User: What surface does this 93-residue minibinder cover on its target, an ArsR family transcriptional regulator from Micrococcales?

Target: MTDDVPAGLVMSDVKAELFKAMGHPARIQLLEMLADGPVAVSTLRQNTGLEPSNLSQHLGVLRRQRLIVPARRDGRLFYELACPGVSALLGDARSLLGTLLRTASLPLPLSAADREDAIR

Starting binder: SKKISKEQLEDFIIEVLIHFGEEVGYGFTDELNKVLHKVKKEFVEKNLDAEDAYNLLMEGLKEVVDNSGKPEKEEAFEKFKIKAYEAYLKLIQ

Advisor: It covers two neighboring helices and an adjoining pair of strands, mainly using its own first two helices. The target's Pro52, Ser53 and Ser56 lie centrally, with Arg45, Arg63, Arg72 and Arg76 around them. All structures and binding effects here are computed, not measured.

User: Does binding survive Lys40Glu in the binder intact?

Advisor: Yes, and it is predicted to improve. On helix 2, Lys40 only grazes the target's Pro52, whereas Glu40 forms a salt bridge with its Arg45. Opposite charges pairing up probably explains the gain. This becomes the working design, against which the next mutant is judged.

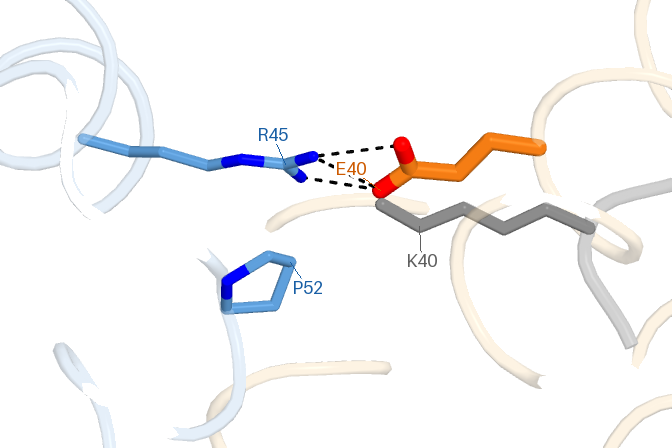
Lys40Glu, with the old side chain gray, the new one orange, and the target's Arg45 and Pro52 blue. These views use one predicted model apiece and draw its polar contacts as dashes; the description keeps to bonds found in a majority of the models.

User: Is Leu17Asp harmful or helpful?

Advisor: Very helpful, by prediction. Leu17, on helix 1, rests against the target's Pro52, Ser53 and Ser56. Aspartate hydrogen-bonds to both serines, whose hydroxyls seem to favor a polar partner in this setting. The working design takes Asp17.

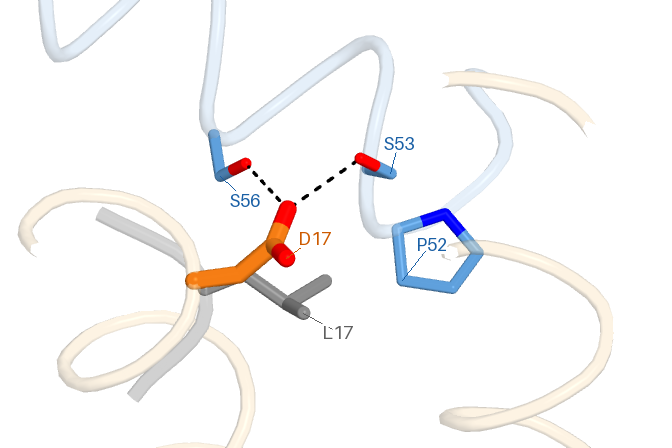
Leu17Asp beside the target's Pro52, Ser53 and Ser56.

User: What is expected of Asp11Phe/Glu15Asp relative to the working design?

Advisor: Binding is likely much impaired, so both mutations are dropped. On helix 1, Asp11 pairs with the target's Arg76 and bonds to its Leu77 backbone, while Glu15 pairs with its Arg72. The mutant cannot be placed reliably. Removing one acid and shortening the other may break these links.

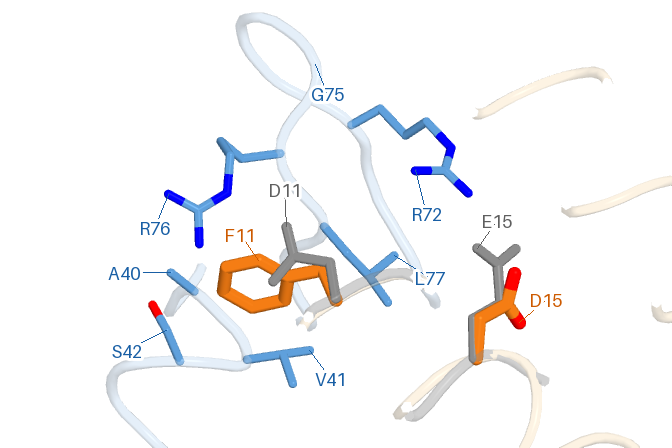
Asp11Phe/Glu15Asp laid onto the earlier pose, near the target's Arg72, Arg76 and Leu77.

User: Does binding withstand Ile18Asn/Thr29Asn?

Advisor: No, it weakens in the model, and the working design stands. Ile18, on helix 1, nestles against the target's Ser56, Leu59 and Tyr79; asparagine instead hydrogen-bonds to Ser56 and Arg63. On helix 2, Asn29 keeps threonine's bond to the target's Gln57 and adds bonds to Ser53, but loses its packing. Polar links may not repay the lost packing, though neither mutation is tested alone.

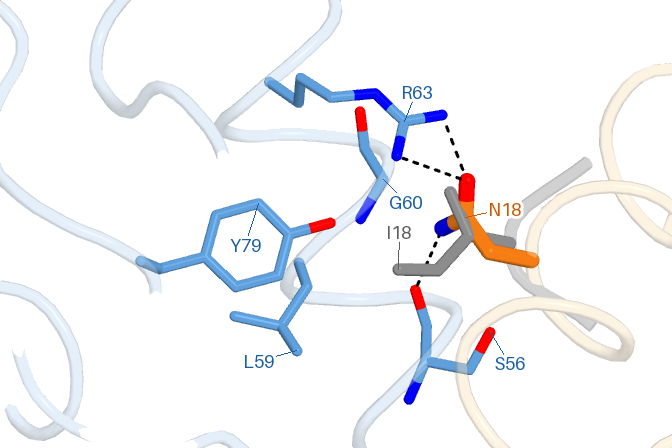
Ile18Asn among the target's Ser56, Leu59, Arg63 and Tyr79.

User: Does Glu40Tyr help or harm?

Advisor: It harms predicted binding greatly and is set aside. Tyrosine loses the salt bridge to the target's Arg45 and finds no lasting partner. The binder's Glu10 pairs with that arginine instead, apparently without compensating.

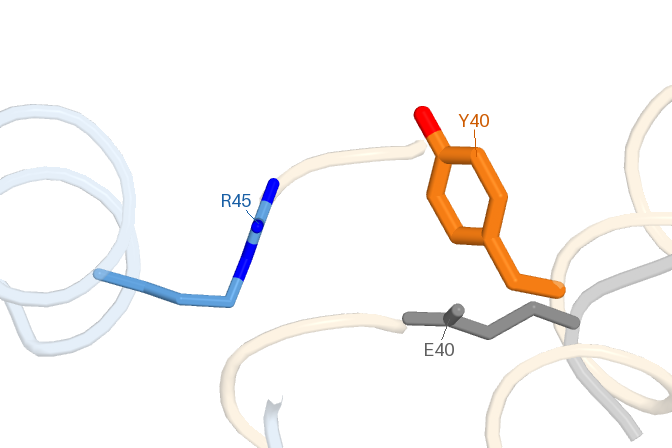
Glu40Tyr near the target's Arg45.

User: How should Ile14Thr compare with the working design?

Advisor: Binding is likely comparable. Ile14, on helix 1, touches the target's Val41 and Pro52; threonine touches Val41 and Ser56. Its similar branched shape may be enough here. Ile14 stays.

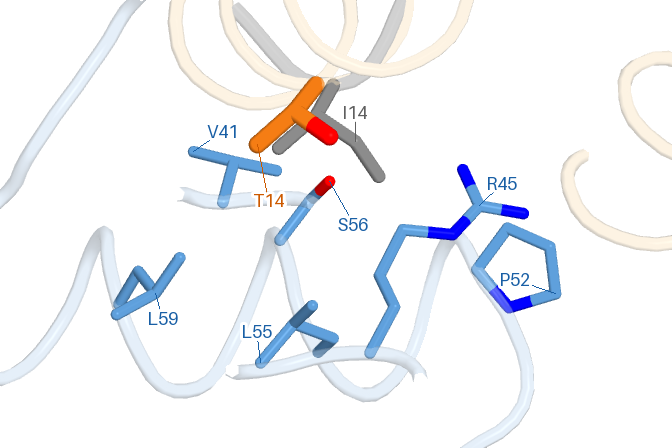
Ile14Thr with the target's Val41, Pro52 and Ser56.

User: Does binding survive Leu36Gly?

Advisor: No, it is predicted to weaken sharply, so Leu36 stays. This helix 2 leucine lies against the target's Pro52 and Ser53, while glycine holds no contact. The binder's Asp11 also lets go of the target's Leu77. Glycine probably both removes packing and loosens the helix.

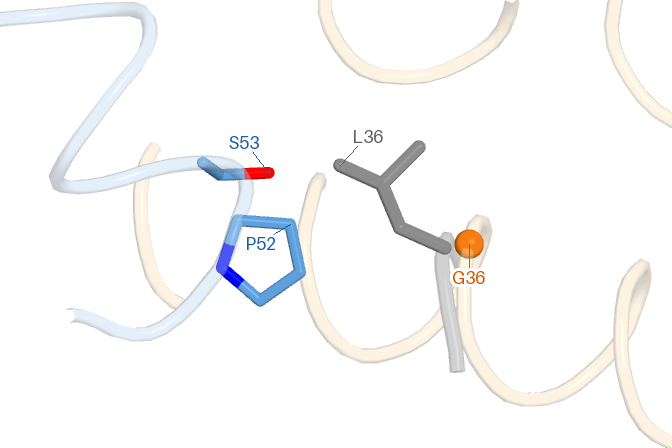
Leu36Gly opposite the target's Pro52 and Ser53.

User: Is Ile18Tyr/Tyr26Asn/Leu36Phe harmful or helpful?

Advisor: Neither, the prediction suggests, and it is not adopted. Tyr18 shifts from the target's Leu59 and Tyr79 to its Gly60 and Arg63, and the binder's Glu22 loses its salt bridge to Arg63. Asn26, in a loop, still touches the target's Gln57, and Phe36 still covers its Pro52 and Ser53. The mutations may each be tolerated, or may offset one another.

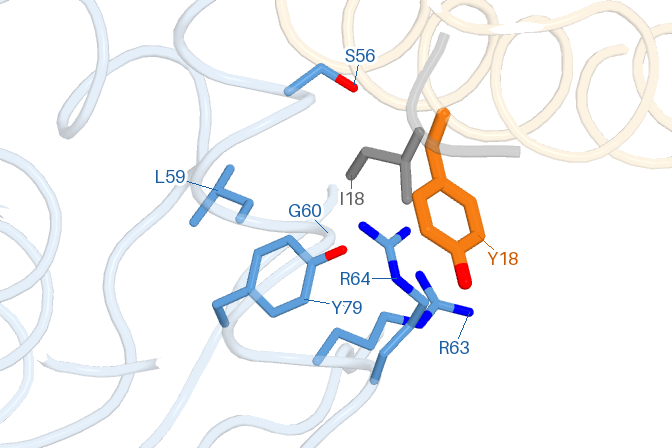
Ile18Tyr among the target's Leu59, Gly60, Arg63 and Tyr79.

User: What is the expected outcome of Glu7Asp/Leu36Phe/Glu40Thr?

Advisor: Likely far weaker binding, so none is kept. Position 7, on helix 1, moves from the target's Arg76 to its Ser42 and Gln46, and Phe36 retains leucine's contacts. Thr40 loses the bridge to the target's Arg45. That loss is a plausible cause, given Glu40Tyr, but this mutant does not isolate it.

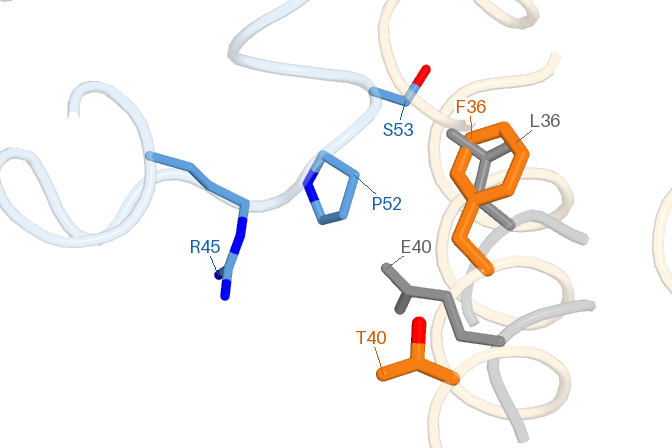
Leu36Phe/Glu40Thr beside the target's Arg45, Pro52 and Ser53.

User: Does binding come through Asp11Glu/Tyr26Val intact?

Advisor: Yes, and the computed binding improves. Glu11 keeps aspartate's links to the target's Arg76 and Leu77 backbone, while also touching Val41 and hydrogen-bonding to Ser42. Val26 gives up tyrosine's contact with the target's Gln57. The longer acid's reach could explain the gain, but the mutations come together, and both enter the working design.

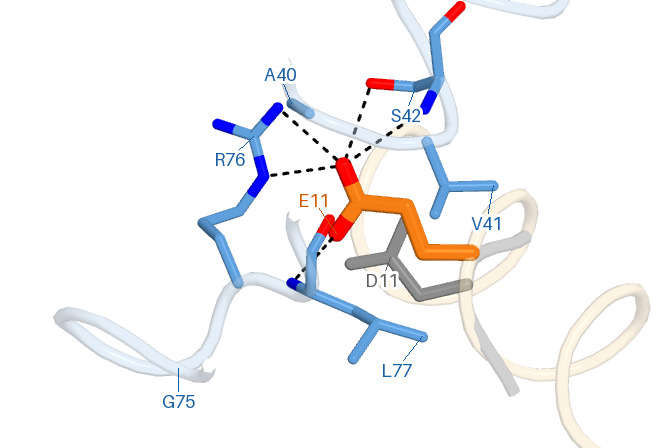
Asp11Glu with the target's Val41, Ser42, Arg76 and Leu77.

User: Is Asp17Leu helpful or harmful?

Advisor: Harmful, by prediction, so Asp17 remains. Leucine touches the target's Pro52, Ser53 and Ser56, but its side chain cannot hydrogen-bond to the serines. The binder's Asn33 also loses its bond to the target's Asn54. These polar losses probably outweigh the added packing here.

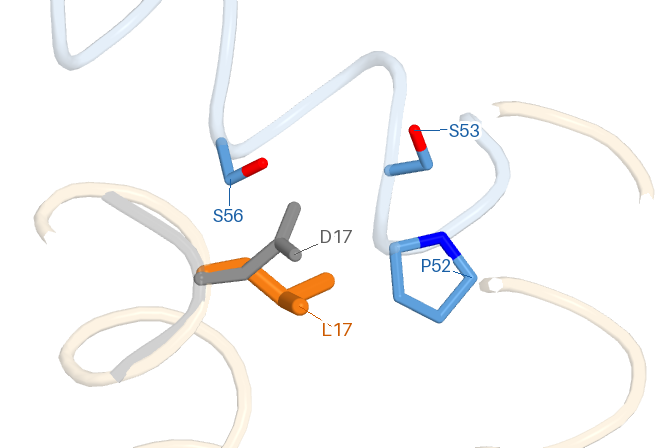
Asp17Leu against the target's Pro52, Ser53 and Ser56.

User: How is Glu10Tyr expected to fare?

Advisor: Likely far worse than the working design, and it is discarded. Glu10, on helix 1, only brushes the target's Ser42 and Arg45, and the mutant has no dependable bound arrangement. Such faint contacts do not explain so large a loss.

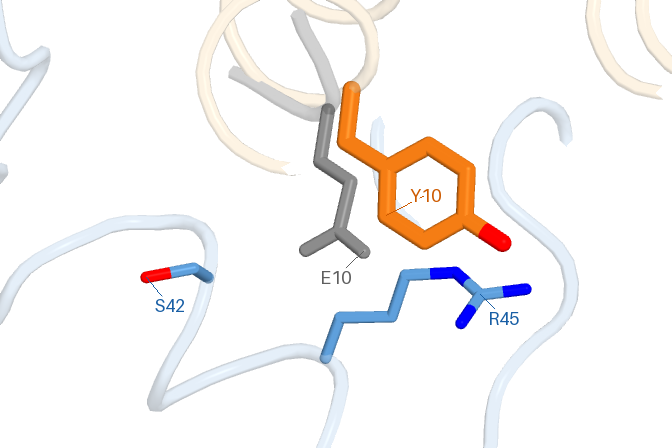
Glu10Tyr near the target's Ser42 and Arg45.

User: Does binding survive Asp17Leu/Ile18Met?

Advisor: Yes, about intact in the model. Leu17 again forfeits the serine hydrogen bonds. Met18 keeps isoleucine's contacts with the target's Ser56, Leu59 and Tyr79, and extends to Arg63. Since Asp17Leu alone does worse, the flexible methionine seems to make up the difference. The working design is unchanged.

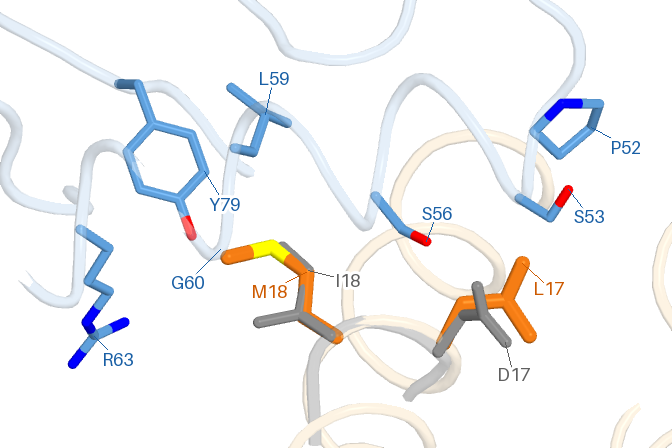
Asp17Leu/Ile18Met with the target's Ser53, Ser56, Leu59, Arg63 and Tyr79.

User: Does Glu11Lys/Glu15Met harm or help?

Advisor: It severely harms predicted binding and is rejected. The two glutamates pair with the target's Arg76 and Arg72, and no trustworthy placement emerges without them. Reversing one charge and removing the other probably suits these arginine-bearing strands poorly.

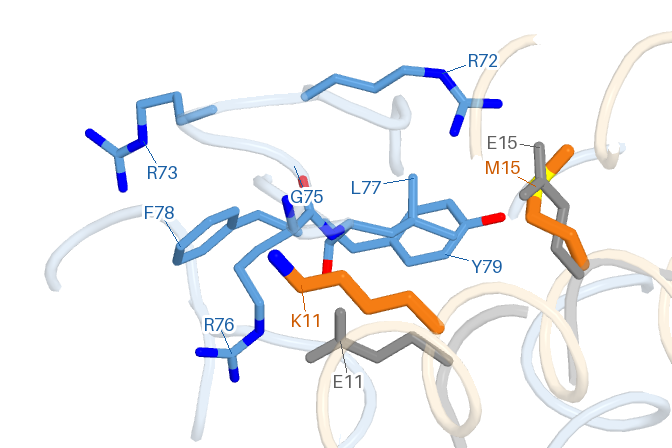
Glu11Lys/Glu15Met laid onto the earlier pose, near the target's Arg72, Arg76 and Leu77.

User: What is the forecast for Lys90His?

Advisor: Binding is likely comparable, and Lys90 stays. On helix 4, both residues touch the target's Arg72. Histidine removes the close approach of two positive charges, which apparently costs little anyway.

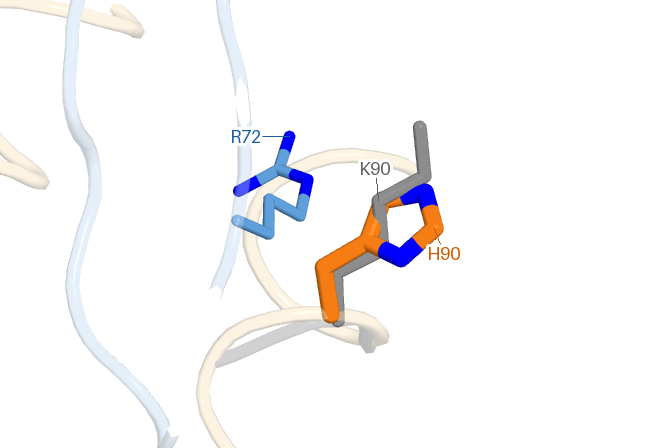
Lys90His beside the target's Arg72.

User: Does binding hold up under Glu11Leu/Asp17Ala/Asn33Arg?

Advisor: No, it is predicted to fall steeply, and nothing carries forward. Glu11 bonds to the target's Ser42, Arg76 and Leu77, Asp17 to its central serines, and Asn33, on helix 2, to its Ser53 and Asn54. The mutant's position is uncertain. Losing these polar links together is a plausible cause, with no single mutation to blame.

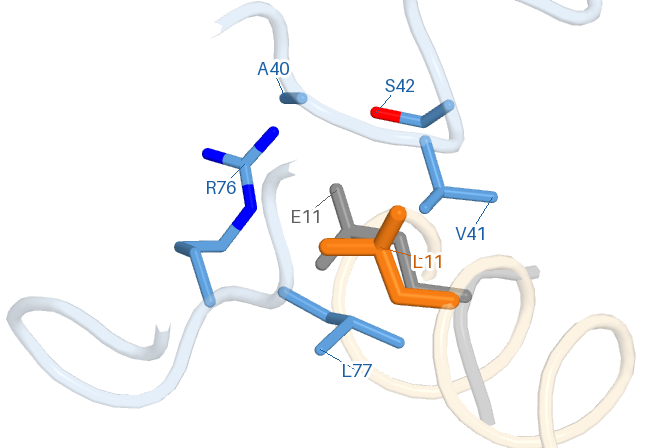
Glu11Leu laid onto the earlier pose, near the target's Ser42, Arg76 and Leu77.

User: Is Ile18Met/Val26Tyr/Leu36Ala harmful or helpful?

Advisor: Helpful, by prediction, and all three join the working design. Met18 keeps the target's Ser56 and Leu59 as neighbors, trading Tyr79 for Gly60. Unlike valine, Tyr26 touches the target's Gln57 and hydrogen-bonds to its Arg64. Ala36 still meets the target's Pro52, though no longer Ser53. The binder's Asp17 loses its serine bonds, so the gain may reflect a broader resettling of the interface.

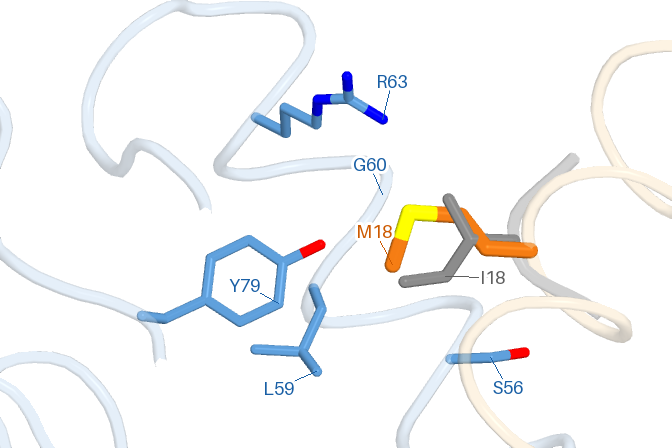
Ile18Met among the target's Ser56, Leu59, Gly60 and Tyr79.

User: Which design comes out best overall?

Advisor: That one, which differs from the start by Asp11Glu/Leu17Asp/Ile18Met/Leu36Ala/Lys40Glu. Its predicted binding is far better, and its interface is modelled with confidence.

Final binder: SKKISKEQLEEFIIEVDMHFGEEVGYGFTDELNKVAHKVEKEFVEKNLDAEDAYNLLMEGLKEVVDNSGKPEKEEAFEKFKIKAYEAYLKLIQ

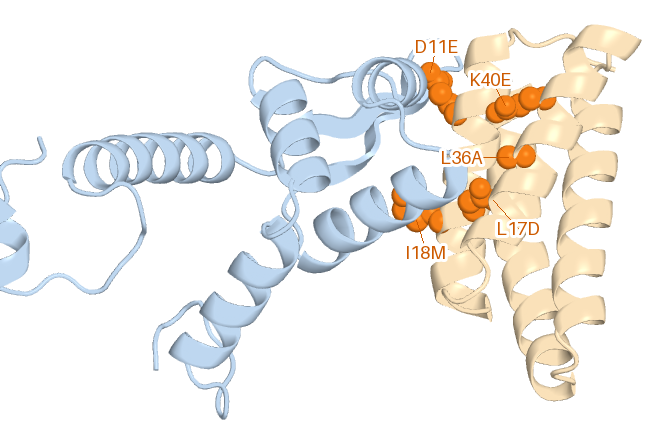
The final complex, with the target pale blue, the binder pale orange, and side chains that differ from the start as orange spheres.

User: What does this target want from a binder?

Advisor: The predictions favor acids at binder positions 11, 15 and 40, facing the target's Arg76, Arg72 and Arg45, with the clearest evidence at 40. They favor a hydrophobic side chain such as methionine or isoleucine at 18, against the target's Leu59. Alongside Ile18, aspartate beats leucine at 17, although its serine bonds are absent from the final model. Position 14 accepts isoleucine or threonine, and 36 seems to need a side chain touching the target's Pro52, with alanine sufficing in combination. The binder's Tyr26, Thr29 and Asn33 add hydrogen bonds whose separate worth is untested.

The predictions argue against glycine at 36, tyrosine at 10, and stripping away the acids that face the target's arginines.